Engineer: Which surface does this nanobody cover on its target, a pyridine nucleotide-disulfide oxidoreductase from Bacillaceae?

Target: MEETLLDDFKEFLEEYRTSWNSVNPERMSAHQSKDLEVRWANPEAIVSDWGDEEAKQGWNEAYKQYQGRNPEWLFEDVLIEINKQKEGVAVFWVGFKVDGKMTNAKLLFIETFRKENSKWKKIREYVENSFAS

Starting binder: EVQLVESGGGLVQPGGSLRLSCAASGFFFGMSIMYWVRQAPGKGLEWVSEIHSFDFEAKYADSVEGRFTISRDNAKNTLYLQMNSLRPEDTAVYYCAKLEGDETEVTEEGISRGQGTLVTVSS

A model of the two together, with the target as the first chain:
Amino acid sequence: MEETLLDDFKEFLEEYRTSWNSVNPERMSAHQSKDLEVRWANPEAIVSDWGDEEAKQGWNEAYKQYQGRNPEWLFEDVLIEINKQKEGVAVFWVGFKVDGKMTNAKLLFIETFRKENSKWKKIREYVENSFAS
Amino acid sequence: EVQLVESGGGLVQPGGSLRLSCAASGFFFGMSIMYWVRQAPGKGLEWVSEIHSFDFEAKYADSVEGRFTISRDNAKNTLYLQMNSLRPEDTAVYYCAKLEGDETEVTEEGISRGQGTLVTVSS
């Protein structure tokens, strides 16, 4: 039933976000499908497209730079639903805190998950890449 | 394939300023630590500055702190180095760099870098 599937997806999202904040790239990447397609786009129409292997490298690099500085990603949900293809869809803002301080980073994520062998796996991620230093 | 293309070098007088740029492609720039390194004539590779991808925290070599400013535009996949109060000892080829694989330190064999851009500070 879709209500039960939605509850299952929401429970998974709690674990997924715990993995995000574990600062462990293998744990985080374990939630990715081999079919993962990632798009980071910006207002100037510059598009960066990545697959599973590039995304894994990205998590490794992101975590390495903040090791020992108590990084924490914070999530503000906009939408969590199951679509007609029985995929889990999450739309949320991501903020970032390090050394006990909030940064100015705020990124919009749209992530789609599909069950593969009874486990939720990320198959699509879109990020609005409008933040600059 | 990682590609890094530096530009903005040139000849300037002591006390002058230059702004270097680096166009990046072929890797996830928005999640990577980015580096400026330089190599003066007859010397080894020297770490100059680095900037983090999310909080934009920057670090500088003692020799350039207070004079150089690293910045990045993740939307344009571009890294910058603003160099002010230039000195003759800043003369070098400047490279934009990222660490390869699991590397944790800037070394000649452990980084990807571009062709470099020459900065000459001379009267």
């Amino acid at each position: 039933m879709e209500e039960t599937l939605l509850d299952d997806f929401k429970e998974f999202l709690e674990e997924y976000r715990t993995s995000w904040n574990s600062v462990n790239p293998e744990r985080m990447s374990a939630h990715q499908s081999k079919d993962l397609e990632v798009r980071w786009a910006n207002p100037e129409a510059i598009v960066s497209d990545w697959g599973d292997e590039e995304a894994k490298q990205g998590w490794n690099e992101a975590y390495k730079q903040y090791q020992g500085r108590n990084p924490e990603w914070l999530f503000e949900d906009v939408l969590i639903e199951i679509n007609k293809q029985k995929e889990g869809v999450a739309v949320f803002w991501v903020g970032f805190k390090v050394d006990g301080k909030m940064t100015n980073a705020k990124l919009l994520f749209i992530e789609t998950f599909r069950k593969e062998n009874s486990k939720w796996k990320k198959i699509r991620e879109y990020v609005e890449n409008s933040f600059a230093s | 394939e990682v590609q890094l293309v530096e530009s903005g070098g040139g000849l300037v007088q002591p006390g002058g300023s230059l702004r270097l740029s680096c166009a990046a492609s072929g890797f996830f720039f928005g999640m990577s630590i980015m580096y400026w390194v330089r190599q003066a004539p007859g010397k080894g590779l020297e770490w100059v500055s680095e900037i983090h991808s999310f909080d934009f925290e920057a670090k500088y070599a003692d020799s350039v702190e207070g004079r150089f400013t690293i910045s990045r535009d993740n939307a344009k996949n571009t890294l910058y180095l603003q160099m002010n109060s230039l000195r003759p000892e800043d003369t070098a080829v400047y490279y934009c760099a990222k660490l390869e694989g699991d590397e944790t330190e800037v070394t000649e064999e452990g980084i990807s870098r571009g062709q470099g851009t020459l900065v000459t500070v001379s009267s």

Analyst: Numbering each chain sequentially, it covers a target helix bearing Q65 and Y66, strands carrying W40, W50 and F96, and loops containing R69 and the tail, F131 to S133. The structures and binding outcomes here are all computed, not measured.

Engineer: What is the expected affinity change for F56S in the binder?

Analyst: A decrease. In CDR2, F56 rests against target F131, A132 and S133. Serine probably offers that tail too little nonpolar surface, and the mutant has no reliable bound model.

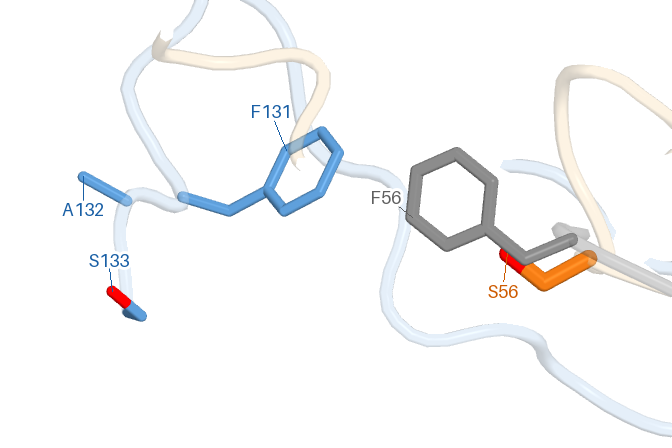
F56S beside target F131, A132 and S133, with the old side chain gray, the new one orange and target residues blue. In every panel, a dashed line is a polar contact in that particular model; the text follows the consensus of the predictions, so the two can differ.

Engineer: Does I33N damage binding?

Analyst: It does; predicted binding suffers. I33 in CDR1 leans on target Q65. A polar amide may substitute poorly for that packing, though the mutant's placement is uncertain.

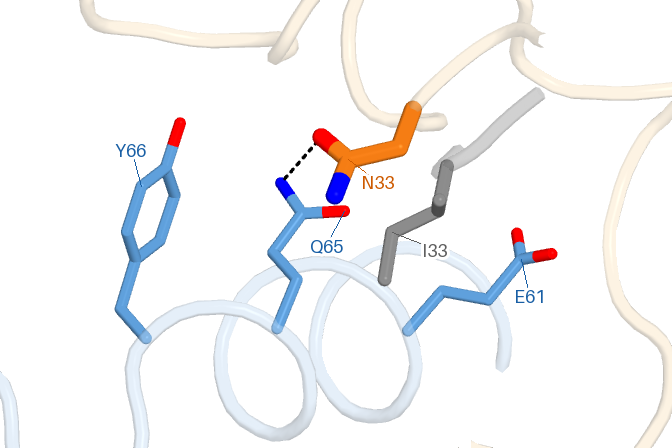
I33N with target E61, Q65 and Y66.

Engineer: Judge S53I: does binding drop?

Analyst: Yes, it is predicted to drop. S53 in CDR2 hydrogen-bonds to target Q65 through both backbone and side chain. No dependable pose emerges for isoleucine, which lacks the hydroxyl and may crowd the helix.

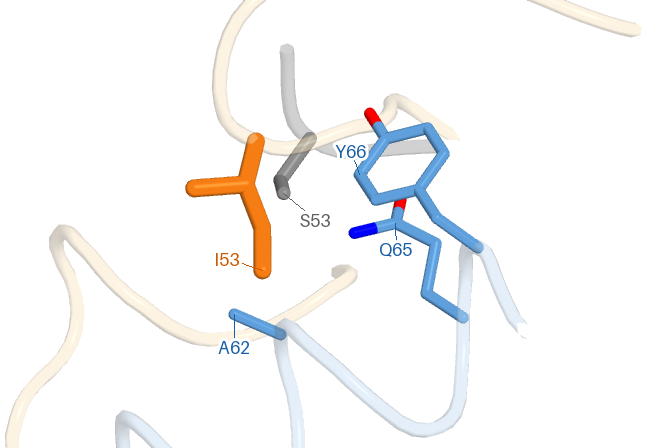
S53I with target A62, Q65 and Y66.

Engineer: If D102A were the only difference, would binding remain the same?

Analyst: Yes, about the same in the model. D102 in CDR3 only grazes target N60, and alanine only grazes K64, so little seems at stake. Binder A75 loses its contact with target N42. The parent sequence, meaning the best so far, stays unchanged.

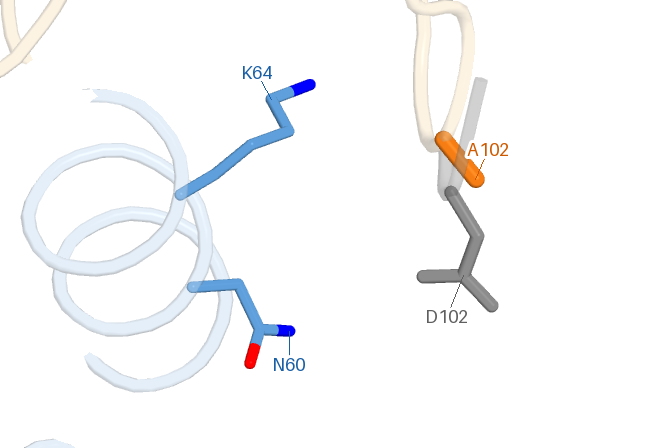
D102A with target N60 and K64.

Engineer: How is affinity expected to change with F28I?

Analyst: It increases, and this becomes the parent sequence. Either CDR1 residue lies against target W40 and W50, but the smaller, branched isoleucine may settle better there. Binder S32 also gains a hydrogen bond to target E61, and binder D55 now meets target F96.

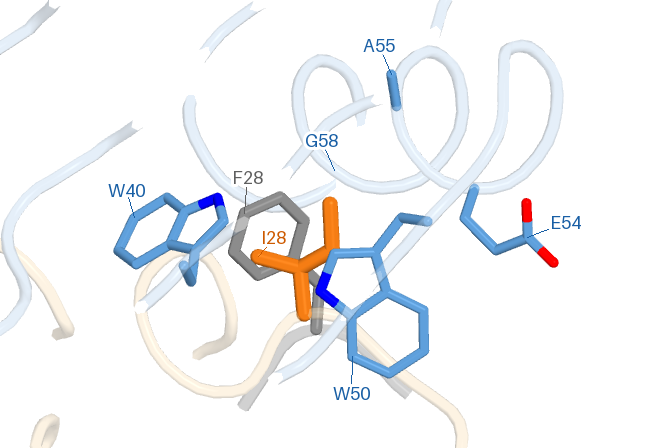
F28I with target W40, W50, E54, A55 and G58.

Engineer: Assess whether S53P with F56T harms binding.

Analyst: It does; predicted binding suffers badly, and the mutant cannot be placed reliably. Proline removes the hydroxyl that bonds to target Q65 and constrains the backbone, while threonine removes the ring lying against the target's tail. Either or both could be responsible.

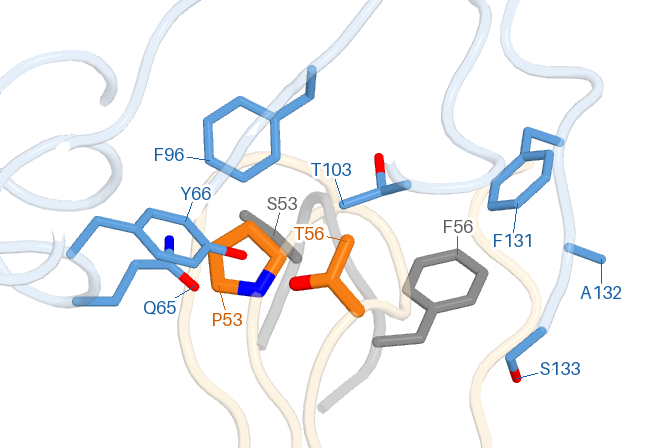
S53P and F56T, laid onto the earlier design's pose, with target Q65, Y66, F96, T103, F131, A132 and S133.

Engineer: Does binding drop with I33A?

Analyst: No, it climbs in the prediction, and the edit is kept. Alanine still touches target Q65, although binder S32 loses its bond to target E61. Given asparagine's result, the position seems to suit something both small and nonpolar.

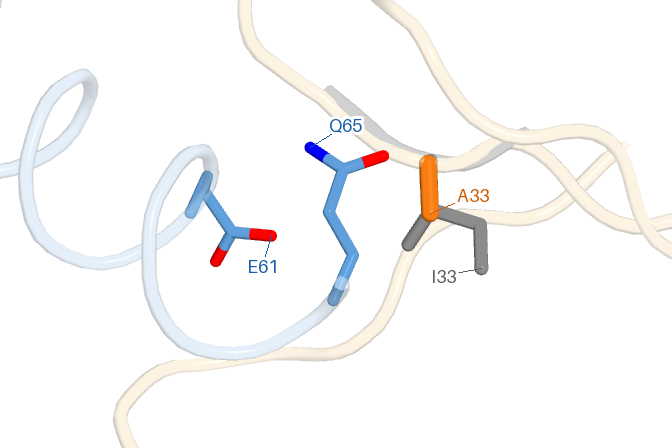
I33A with target E61 and Q65.

Engineer: If only G26L and H52W differed from the parent sequence, would binding stay the same?

Analyst: No, it is expected to decrease. Position 26 in CDR1 just brushes target W50 either way. In CDR2, H52 contacts target Q65 and Y66 and hydrogen-bonds to R69; tryptophan lies against Y66 and R69 without that bond. Binder N74 also loses its backbone bond to target N129. That points toward tryptophan, but neither edit is isolated.

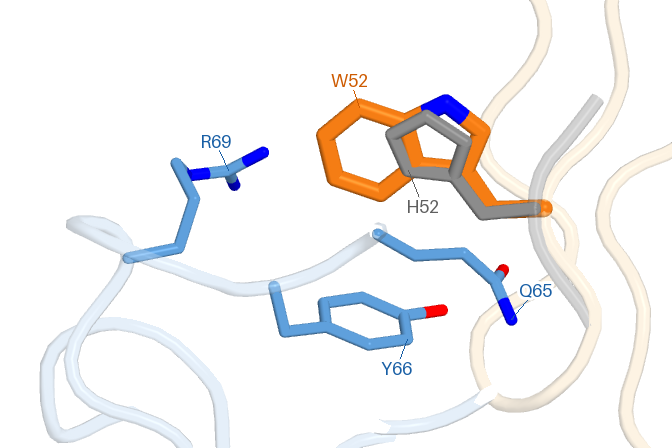
H52W with target Q65, Y66 and R69.

Engineer: What affinity change is expected for S53F?

Analyst: A large decrease. The hydroxyl that bonds to target Q65 gives way to a bulky ring, and no trustworthy pose results. Together with S53I, this suggests little room beside the helix.

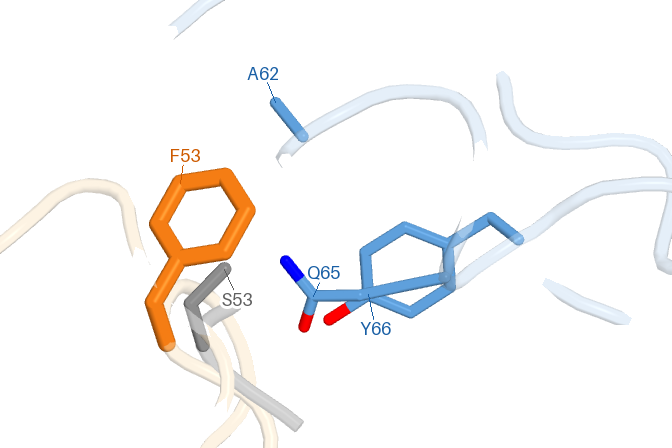
S53F with target A62, Q65 and Y66.

Engineer: Is H52G damaging to binding?

Analyst: It isn't; predicted binding is stable, and the parent sequence stays. Glycine keeps only faint contact with target Q65 and Y66 and loses the R69 bond. Binder S53 gains a backbone bond to Y66, perhaps compensating, while binder D55 leaves target T103 and binder E57 nears the like-charged target D99. The histidine appears dispensable.

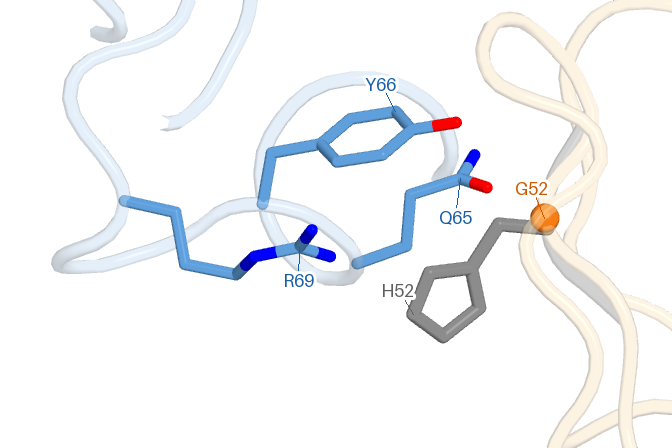
H52G with target Q65, Y66 and R69.

Engineer: Judge S32A with F54L: does binding fall?

Analyst: No, modelled binding rises, and both edits carry forward. Alanine keeps serine's contact with target E61. Leucine in CDR2 retains the backbone bond to target Y66 and the packing against Y66, W73 and F96, but gives up A62, and binder D55 leaves F96. Leucine may fit that aromatic cluster more comfortably, but the contacts don't explain the gain or show which edit supplies it.

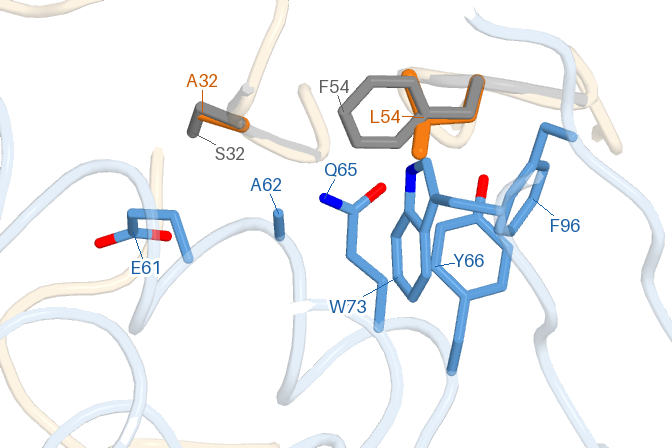
S32A and F54L with target E61, A62, Q65, Y66, W73 and F96.

Engineer: With G101D as the only difference, would binding remain the same?

Analyst: Yes, roughly, by prediction, so the edit isn't kept. G101 in CDR3 makes backbone bonds to target N60 and K64. Aspartate loses them and sits near the negative target E61, and binder D102 loses its bond to N60. A new backbone bond from binder E100 to K64 may offset some of this.

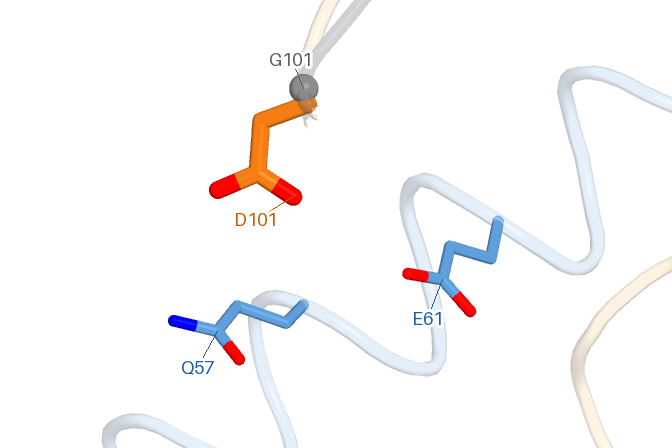
G101D with target Q57 and E61.

Engineer: What is the expected affinity change for S53N with F56Y?

Analyst: A decrease. Asparagine keeps the backbone bond to target Q65 but moves its side-chain bond to Y66, while tyrosine has no lasting hold on the target's tail. Binder A32 and L54 lose packing against target E61 and Y66 respectively, although binder H52 gains a bond to target R69. The lost packing may matter, but the edits cannot be separated.

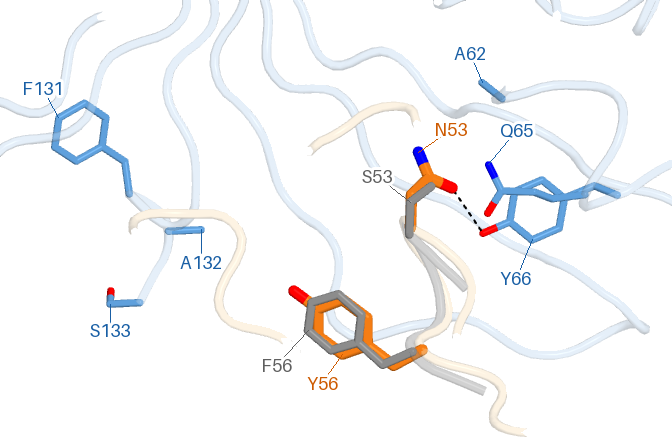
S53N and F56Y with target A62, Q65, Y66, F131, A132 and S133.

Engineer: Assess whether S53G with F56M damages binding.

Analyst: It does; computed binding weakens. Glycine keeps only the backbone bond to target Q65, and methionine fails to settle on the tail. Binder D55 gains target F96 but loses its salt bridge to R69, and framework A75 and K76 come off target N42 and I46. Greater flexibility from either edit might loosen the fit.

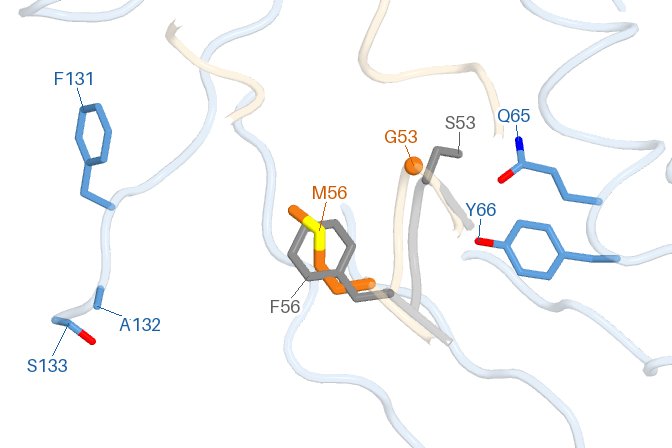
S53G and F56M with target Q65, Y66, F131, A132 and S133.

Engineer: Judge A33L: does binding drop?

Analyst: Yes, it drops in the model. Leucine touches target Q65 as alanine does, but neighbouring binder A32 loses contact with target E61. Extra bulk probably hinders a close approach, consistent with alanine also beating isoleucine.

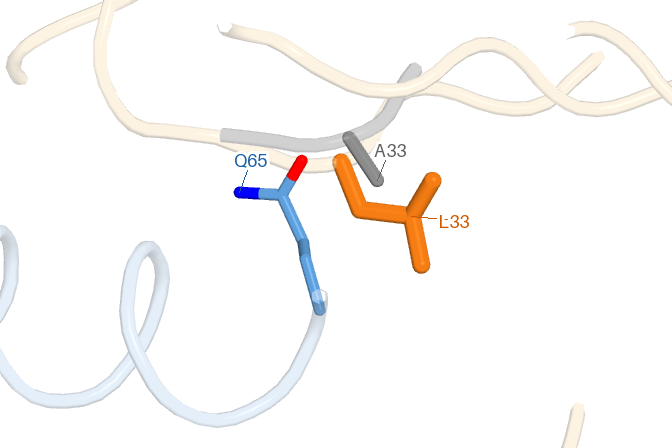
A33L with target Q65.

Engineer: If D55I alone differed from the parent sequence, would binding hold?

Analyst: No, it is predicted to decrease. D55 in CDR2 hydrogen-bonds to target Y66, forms a salt bridge with R69 and contacts V98 and T103. Isoleucine lies against Y66, F96 and T103 without those polar links, and binder F56 loses target F131. Nonpolar contact apparently cannot replace the carboxylate.

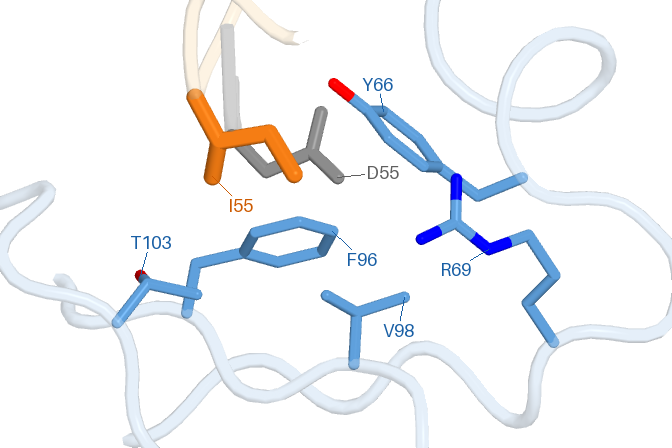
D55I with target Y66, R69, F96, V98 and T103.

Engineer: Which design comes out best overall?

Analyst: The one carrying F28I, S32A, I33A and F54L. Its predicted binding is far better than the starting binder's, and its interface is modelled with confidence.

Final binder: EVQLVESGGGLVQPGGSLRLSCAASGFIFGMAAMYWVRQAPGKGLEWVSEIHSLDFEAKYADSVEGRFTISRDNAKNTLYLQMNSLRPEDTAVYYCAKLEGDETEVTEEGISRGQGTLVTVSS

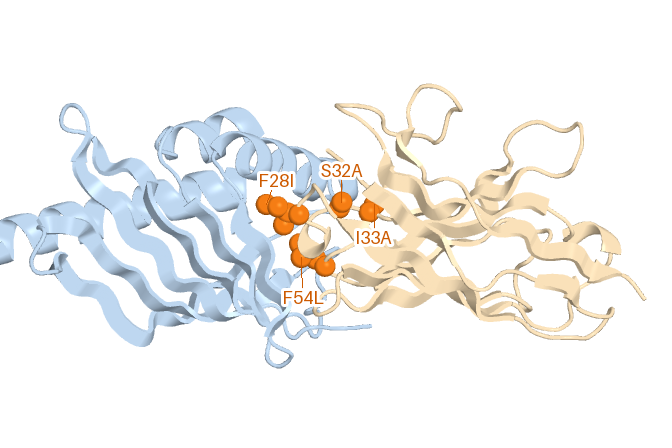
The final complex, with the target pale blue, the binder pale orange and the side chains that differ from the start as orange spheres.

Engineer: What does this target want from a binder?

Analyst: The predictions favor an interface built on CDR2: a small hydroxyl at 53 for target Q65, a hydrophobic residue at 54 for Y66, W73 and F96, aspartate at 55 for Y66 and R69, and phenylalanine at 56 for the tail. In CDR1 they favor isoleucine over phenylalanine at 28, against target W40 and W50, and alanine at 33. Binder A32 and L54 are supported only as a pair.

They argue against bulk at binder positions 33 and 53, trading the charge at 55 for hydrocarbon, and shrinking F56 to serine; its other replacements fare poorly too, though always alongside an edit at 53. Glycine at 52 and the CDR3 edits at 101 and 102 are tolerated without predicted gain.